# Shaping a nanobody against an EthD family reductase

The starting design is a 124-residue nanobody for which prediction finds no reliable placement on its target, an EthD family reductase from Pseudonocardia. All structures and binding effects here come from computer modelling, not laboratory tests.

Target sequence: MYLLTATYAHPDDPERFLAHFRDVHSPIVRRFPGLRHLSWSRCETADGTPPPDHLIARVGFADRESALAALASPAGKEAVDDLALFAGAGVRIDLGEEVVEL

Starting nanobody: QVQLVESGGSLVQPGGSLRLSCAASGRTSDIFDMGWFRQAPGKEREFVAAIYWLTGSTNYADSAKGRFTLSRDNTKNTVYLQMNSLKPDDTAVYYCAAGTKPRLLDREENYDYWGQGTQVTVSS

Here is the predicted structure of the unmutated complex.
């Protein structure tokens, strides 16, 4: 699978971030053409101290071409516009092939 | 650190066209969005147009819609502002700006880097 991974910095208001991400942003991503996978996790540390990042989302496609087409789609543009409403603390977006070893 | 250099500002007649360029150099991988603001004499700097780097999604001020077109050339880290049907009210110093985080495009405080400006004068 080909993954778009979004790593979100800590927001000023974590509850508002999660509500918007769950109720607004995720539904936009669900409309991406060629979407094969969508998951996210709130970051934690083993000792309970604050993690360096807040939340990591994983968006999966068949290949690189499908991922780029989704980003160029109306839903993809809508998703990037939406980042300004809740992800203003920052987000790092990484693209890459997922190599499955199990 | 990112450096922005504007070019293309000139004197043009009403109804004319002009193309502005903004070239980014330095740590351009940090750029999330780029845009244009303008400041007329005695006025506050105002938003004109901006683009998200990842998707090419654009946003325009109402005064620019239908007349101005923003485009990019990722291979040169450059944005272009094509300005058509120019009016005397478009006379201003035009500033290029770049932001490093996904923030609202129309707020000047959301941009981390600024160019020196290029003068556009629309006069008969």
């Amino acid at each position: 699978m080909y993954l778009l991974t979004a790593t979100y910095a800590h927001p000023d208001d974590p509850e508002r971030f999660l509500a918007h991400f769950r109720d607004v942003h995720s539904p936009i991503v669900r409309r991406f053409p060629g979407l094969r996978h969508l998951s996210w996790s709130r970051c934690e540390t083993a000792d309970g101290t604050p993690p360096p990042d807040h939340l990591i989302a994983r968006v999966g496609f068949a290949d690189r071409e499908s991922a780029l087409a989704a980003l160029a789609s109306p839903a993809g543009k809508e998703a990037v516009d939406d980042l300004a409403l809740f992800a203003g603390a920052g987000v790092r977006i990484d693209l890459g092939e997922e190599v499955v070893e199990l | 650190q990112v450096q922005l250099v504007e070019s293309g500002g000139s004197l043009v007649q009403p109804g004319g066209s002009l193309r502005l360029s903004c070239a980014a150099s330095g740590r351009t991988s940090d750029i999330f969005d780029m845009g244009w603001f303008r400041q007329a004499p005695g006025k506050e700097r105002e938003f004109v147009a901006a683009i998200y780097w990842l998707t090419g999604s654009t946003n325009y001020a109402d005064s620019a819609k239908g007349r101005f077109t923003l485009s990019r050339d990722n291979t040169k880290n450059t944005v272009y502002l094509q300005m058509n049907s120019l009016k005397p009210d478009d006379t201003a110093v035009y500033y290029c700006a770049a932001g490093t985080k996904p923030r609202l495009l129309d707020r000047e405080e959301n941009y981390d880097y600024w160019g020196q400006g290029t003068q556009v004068t629309v006069s008969s």

Residues are numbered sequentially along each chain, without an antibody numbering scheme. Each variant makes one change to the parent, the best design so far.

## S57→R

Is the S57→R variant predicted to bind more or less avidly than the parent? Less avidly. Neither serine nor arginine at this CDR2 position gives a dependable pose, so contacts cannot explain the difference.

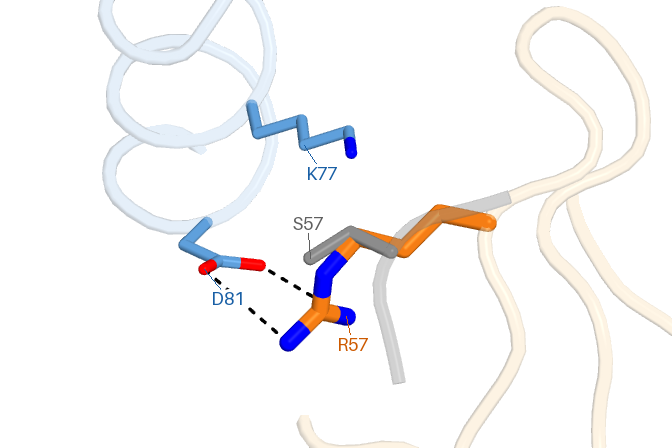
S57→R with target K77 and D81, showing the old side chain in gray, the new in orange and target residues in blue. Each close-up shows one of several predicted models, with close polar atoms joined by dashes; the discussion ignores those that don't recur across predictions.

## P102→D

Does P102→D hurt predicted binding? Yes, it suffers. A rigid CDR3 proline becomes a charged aspartate, but the nanobody's placement is uncertain either way.

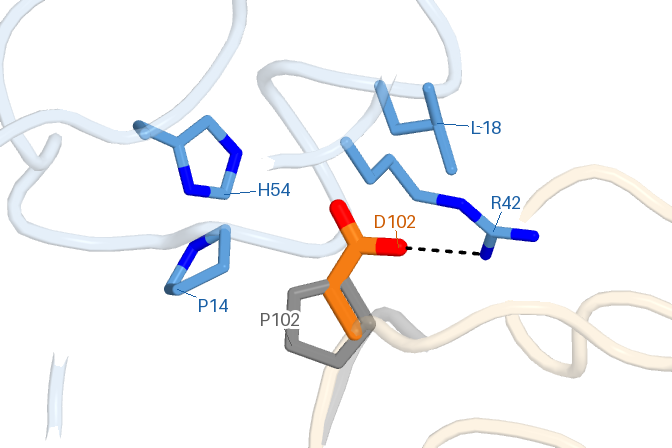
P102→D with target P14, L18, R42 and H54, the old binder overlaid on the new pose.

## R103→M

Which better describes the modelled R103→M variant, a stronger binder or a weaker one? A weaker one. CDR3 gives up a positive charge, though neither model is settled enough to show why that might matter.

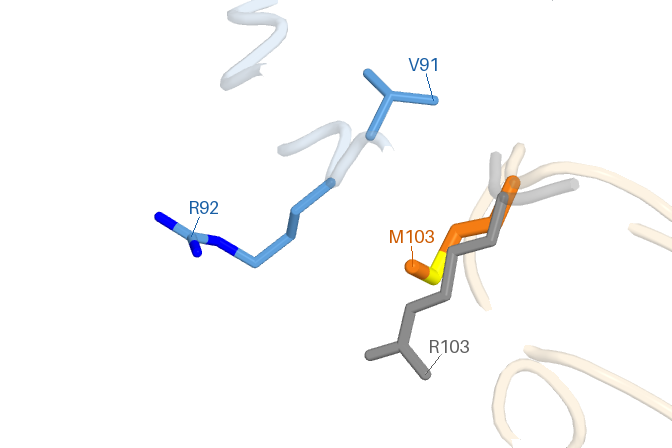
R103→M with target V91 and R92, the old binder overlaid on the new pose.

## L54→P

If the parent acquires L54→P, which way does computed binding move? Downward. Proline restricts the backbone and might distort CDR2, but there is still no trustworthy pose to inspect.

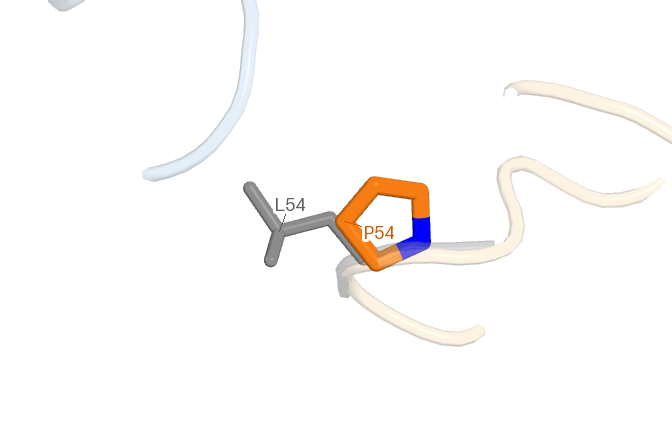
L54→P, the old binder overlaid on the new pose, with no target residue near enough to draw.

## Y52→S

Would skipping Y52→S mean missing a better binder? Yes, it is predicted to bind better. A credible pose emerges, with this CDR2 serine grazing V80 on a target helix. So light a contact suggests that the benefit lies in removing an ill-fitting aromatic ring. This variant becomes the parent.

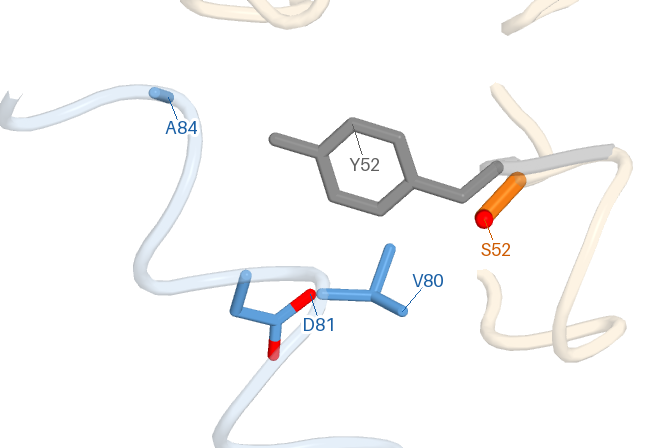
Y52→S with target V80, D81 and A84.

## S57→R on the S52 parent

Is the nanobody expected to bind worse after S57→R? Yes, far worse. The parent's serine rests against target K77, and with arginine the pose becomes unreliable. A long, positive side chain may crowd and repel that lysine.

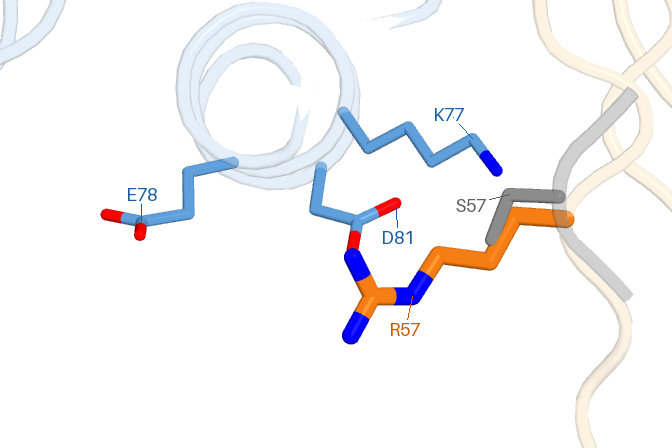
S57→R with target K77, E78 and D81.

## L104→N

Does L104→N bind more or less avidly in the model? About equally. Both leucine and asparagine only brush target A84, so this CDR3 position probably contributes little. The parent keeps its leucine.

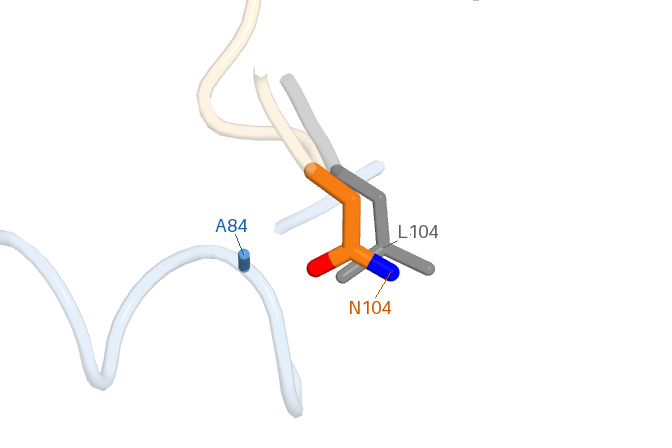
L104→N with target A84.

## R103→F

Does R103→F damage computed binding? Yes, severely. The parent's arginine hydrogen-bonds to the backbone of G88 in a target loop. Phenylalanine's side chain cannot make that bond, and the model no longer places the nanobody with confidence.

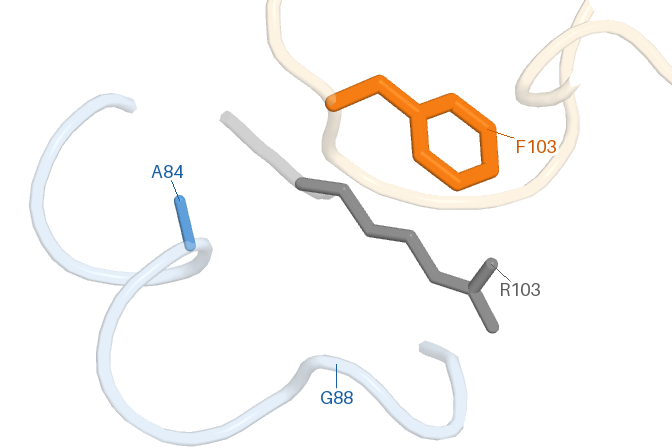
R103→F with target A84 and G88.

## F32→L

Is F32→L a stronger or weaker predicted binder? A weaker one. In CDR1, phenylalanine lies against target L83 and V91, while the leucine variant has no dependable pose. Leucine is also hydrophobic, but may be too small to span this patch.

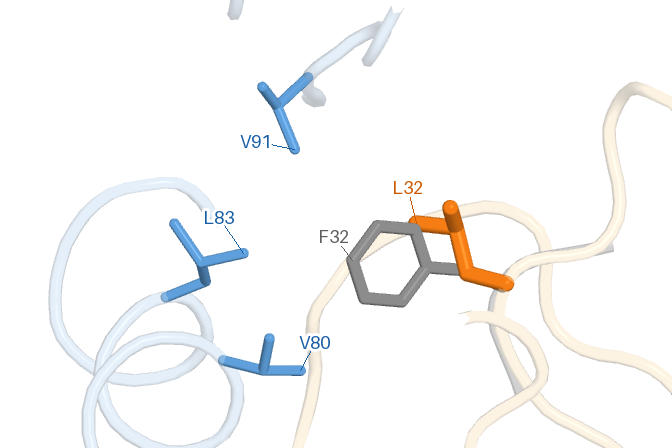
F32→L with target V80, L83 and V91.

## L54→F

Where does modelled binding go with L54→F? Down. The parent's leucine nestles against target L71, and phenylalanine leaves the placement in doubt. A broad, flat ring may fit here less well than a branched chain.

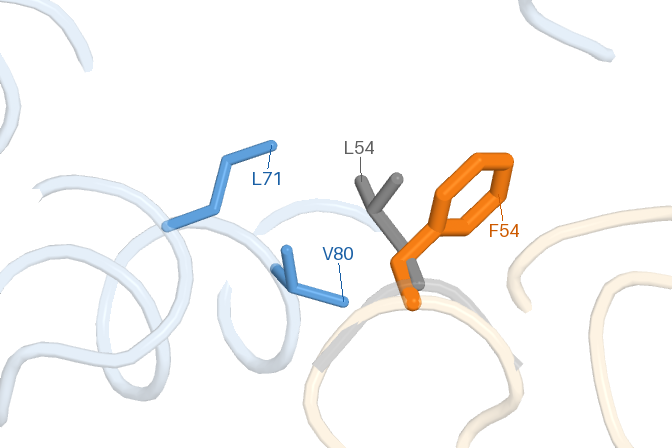
L54→F with target L71 and V80.

## S52→R

Would leaving out S52→R cost us a better design? Yes, predicted binding improves. Serine only skims target V80, whereas arginine forms a salt bridge with target D81. Although large like the original tyrosine, arginine is flexible and positively charged, which plausibly suits this acidic spot. This variant is the new parent.

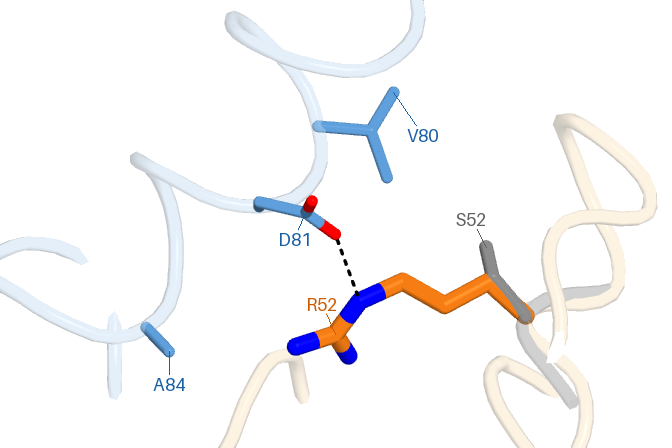
S52→R with target V80, D81 and A84.

## F32→L on the R52 parent

Does this parent bind worse in the model after F32→L? Yes, it does. Phenylalanine now sits against target V80 and V91, while leucine holds no consistent contact. Again, the ring seems to supply needed reach.

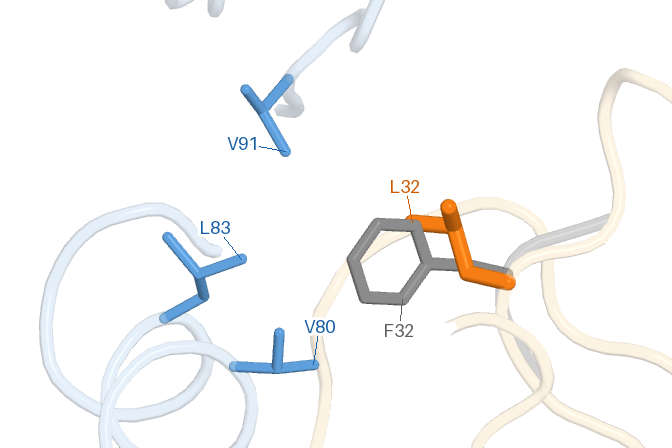
F32→L with target V80, L83 and V91.

## K101→T

Should we expect K101→T to bind more or less avidly? Much less avidly. This CDR3 lysine leans on target A89, but threonine merely grazes target G90, and the nanobody's P102 loses its packing against G90. The shorter side chain may unseat this stretch of CDR3.

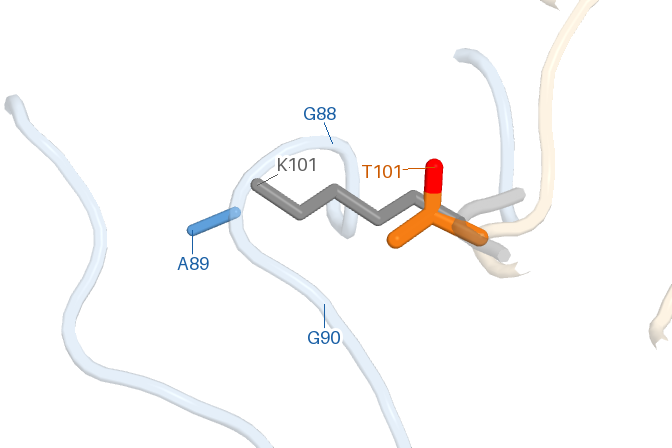
K101→T with target G88, A89 and G90.

## K101→N

Does K101→N harm predicted binding? Yes, greatly. Asparagine trades lysine's packing on target A89 for faint touches along G88 through V91, and the nanobody's P102 again loses its hold on G90. Scattered light contacts apparently cannot replace one well-seated long side chain.

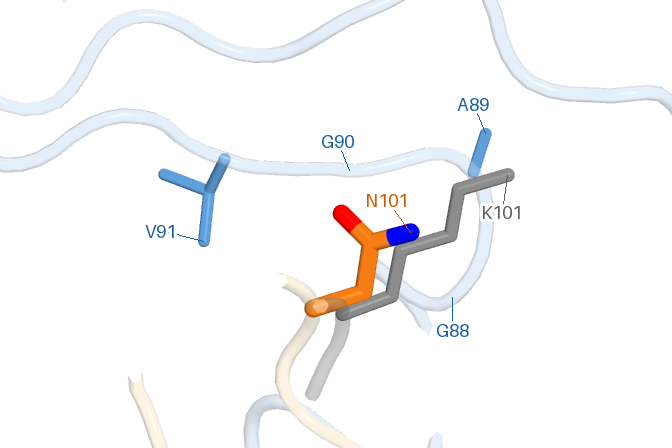
K101→N with target G88, A89, G90 and V91.

## L54→A

Is the computed L54→A variant stronger or weaker? Far weaker. Leucine's contact with target L71 gives way to an uncertain pose. Alanine probably leaves a gap; together with the proline and phenylalanine results, this suggests that both size and shape matter here.

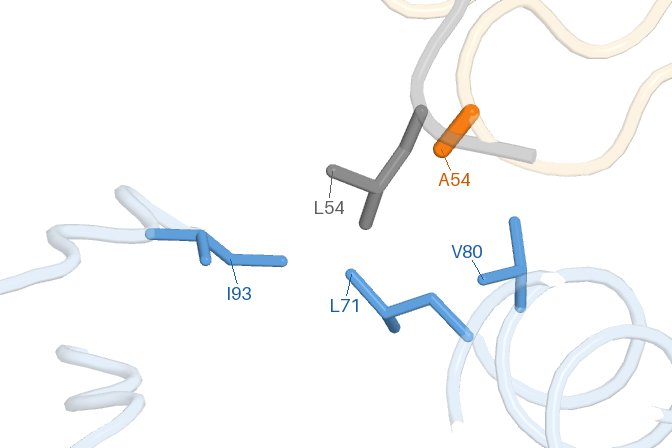
L54→A with target L71, V80 and I93.

## R103→N

Which way does R103→N shift predicted binding? Downward. The hydrogen bond to the target's G88 backbone disappears, leaving only a glancing contact with target A84. Asparagine can donate hydrogen bonds, but is probably too short to make this one.

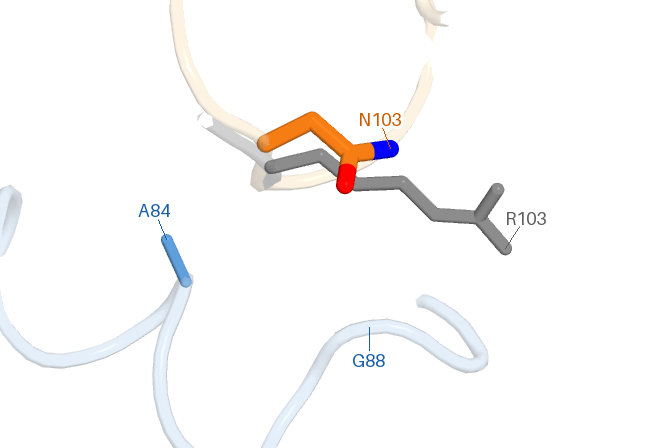
R103→N with target A84 and G88.

## T55→S

Would passing over T55→S mean overlooking a better binder? Yes, the model favors it. Both threonine and serine at this CDR2 position sit against target K77 and V80, but the nanobody's R52 and L54 now also pack against V80. Losing a methyl group may let the loop settle closer. The change is kept.

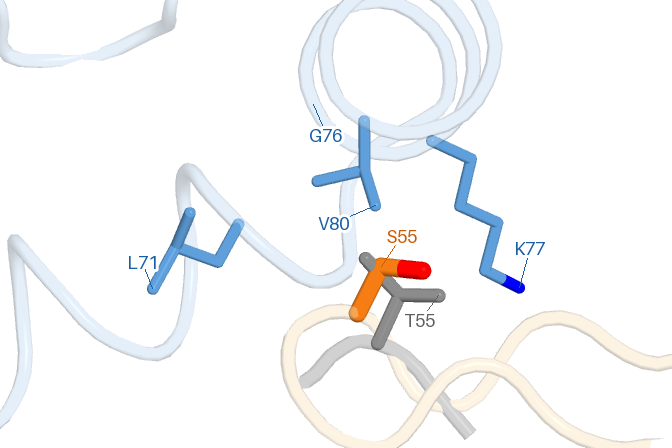
T55→S with target L71, G76, K77 and V80.

## The resulting design

The best design overall carries Y52→R + T55→S, with the arginine reached by way of serine. It is predicted to bind far better than the starting nanobody, although confidence in its interface is only moderate.

Final nanobody: QVQLVESGGSLVQPGGSLRLSCAASGRTSDIFDMGWFRQAPGKEREFVAAIRWLSGSTNYADSAKGRFTLSRDNTKNTVYLQMNSLKPDDTAVYYCAAGTKPRLLDREENYDYWGQGTQVTVSS

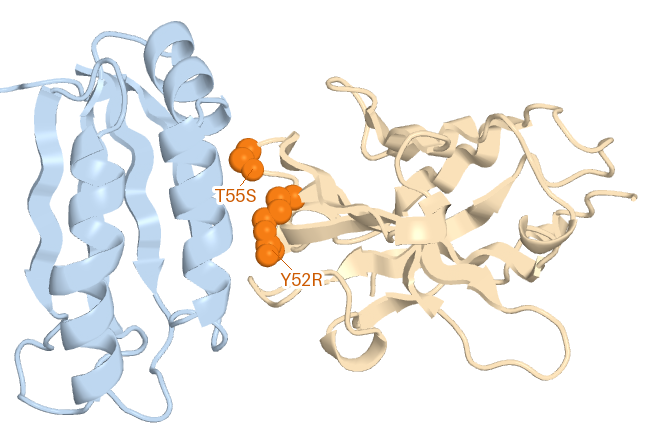
The final complex, with the target in pale blue, the binder in pale orange and side chains that differ from the start as orange spheres.

## What this target wants

The predictions favor a binder that covers a largely hydrophobic patch of helix and strand, with polar anchors alongside. The nanobody's F32 supplies an aromatic ring against target L83 and V91, and its L54 supplies a branched hydrophobic chain against target L71, V80 and I93. One anchor is the nanobody's R52, which pairs with target D81 while lying against V80. The other is its R103, a long hydrogen-bond donor that reaches the target's G88 backbone.

Beside target K77, the models prefer small serines at nanobody positions 55 and 57. Along the target's loop, they favor the nanobody's long K101 against A89 and its P102 against A87 and nearby L83 and V91. Nanobody position 104 accepts leucine or asparagine about equally.

The predictions argue against tyrosine at nanobody position 52, arginine at 57, aspartate at 102 and shorter polar residues at 101. They also disfavor shrinking F32 to leucine, exchanging L54 for proline, phenylalanine or alanine, and replacing R103 with a hydrophobic or shorter side chain.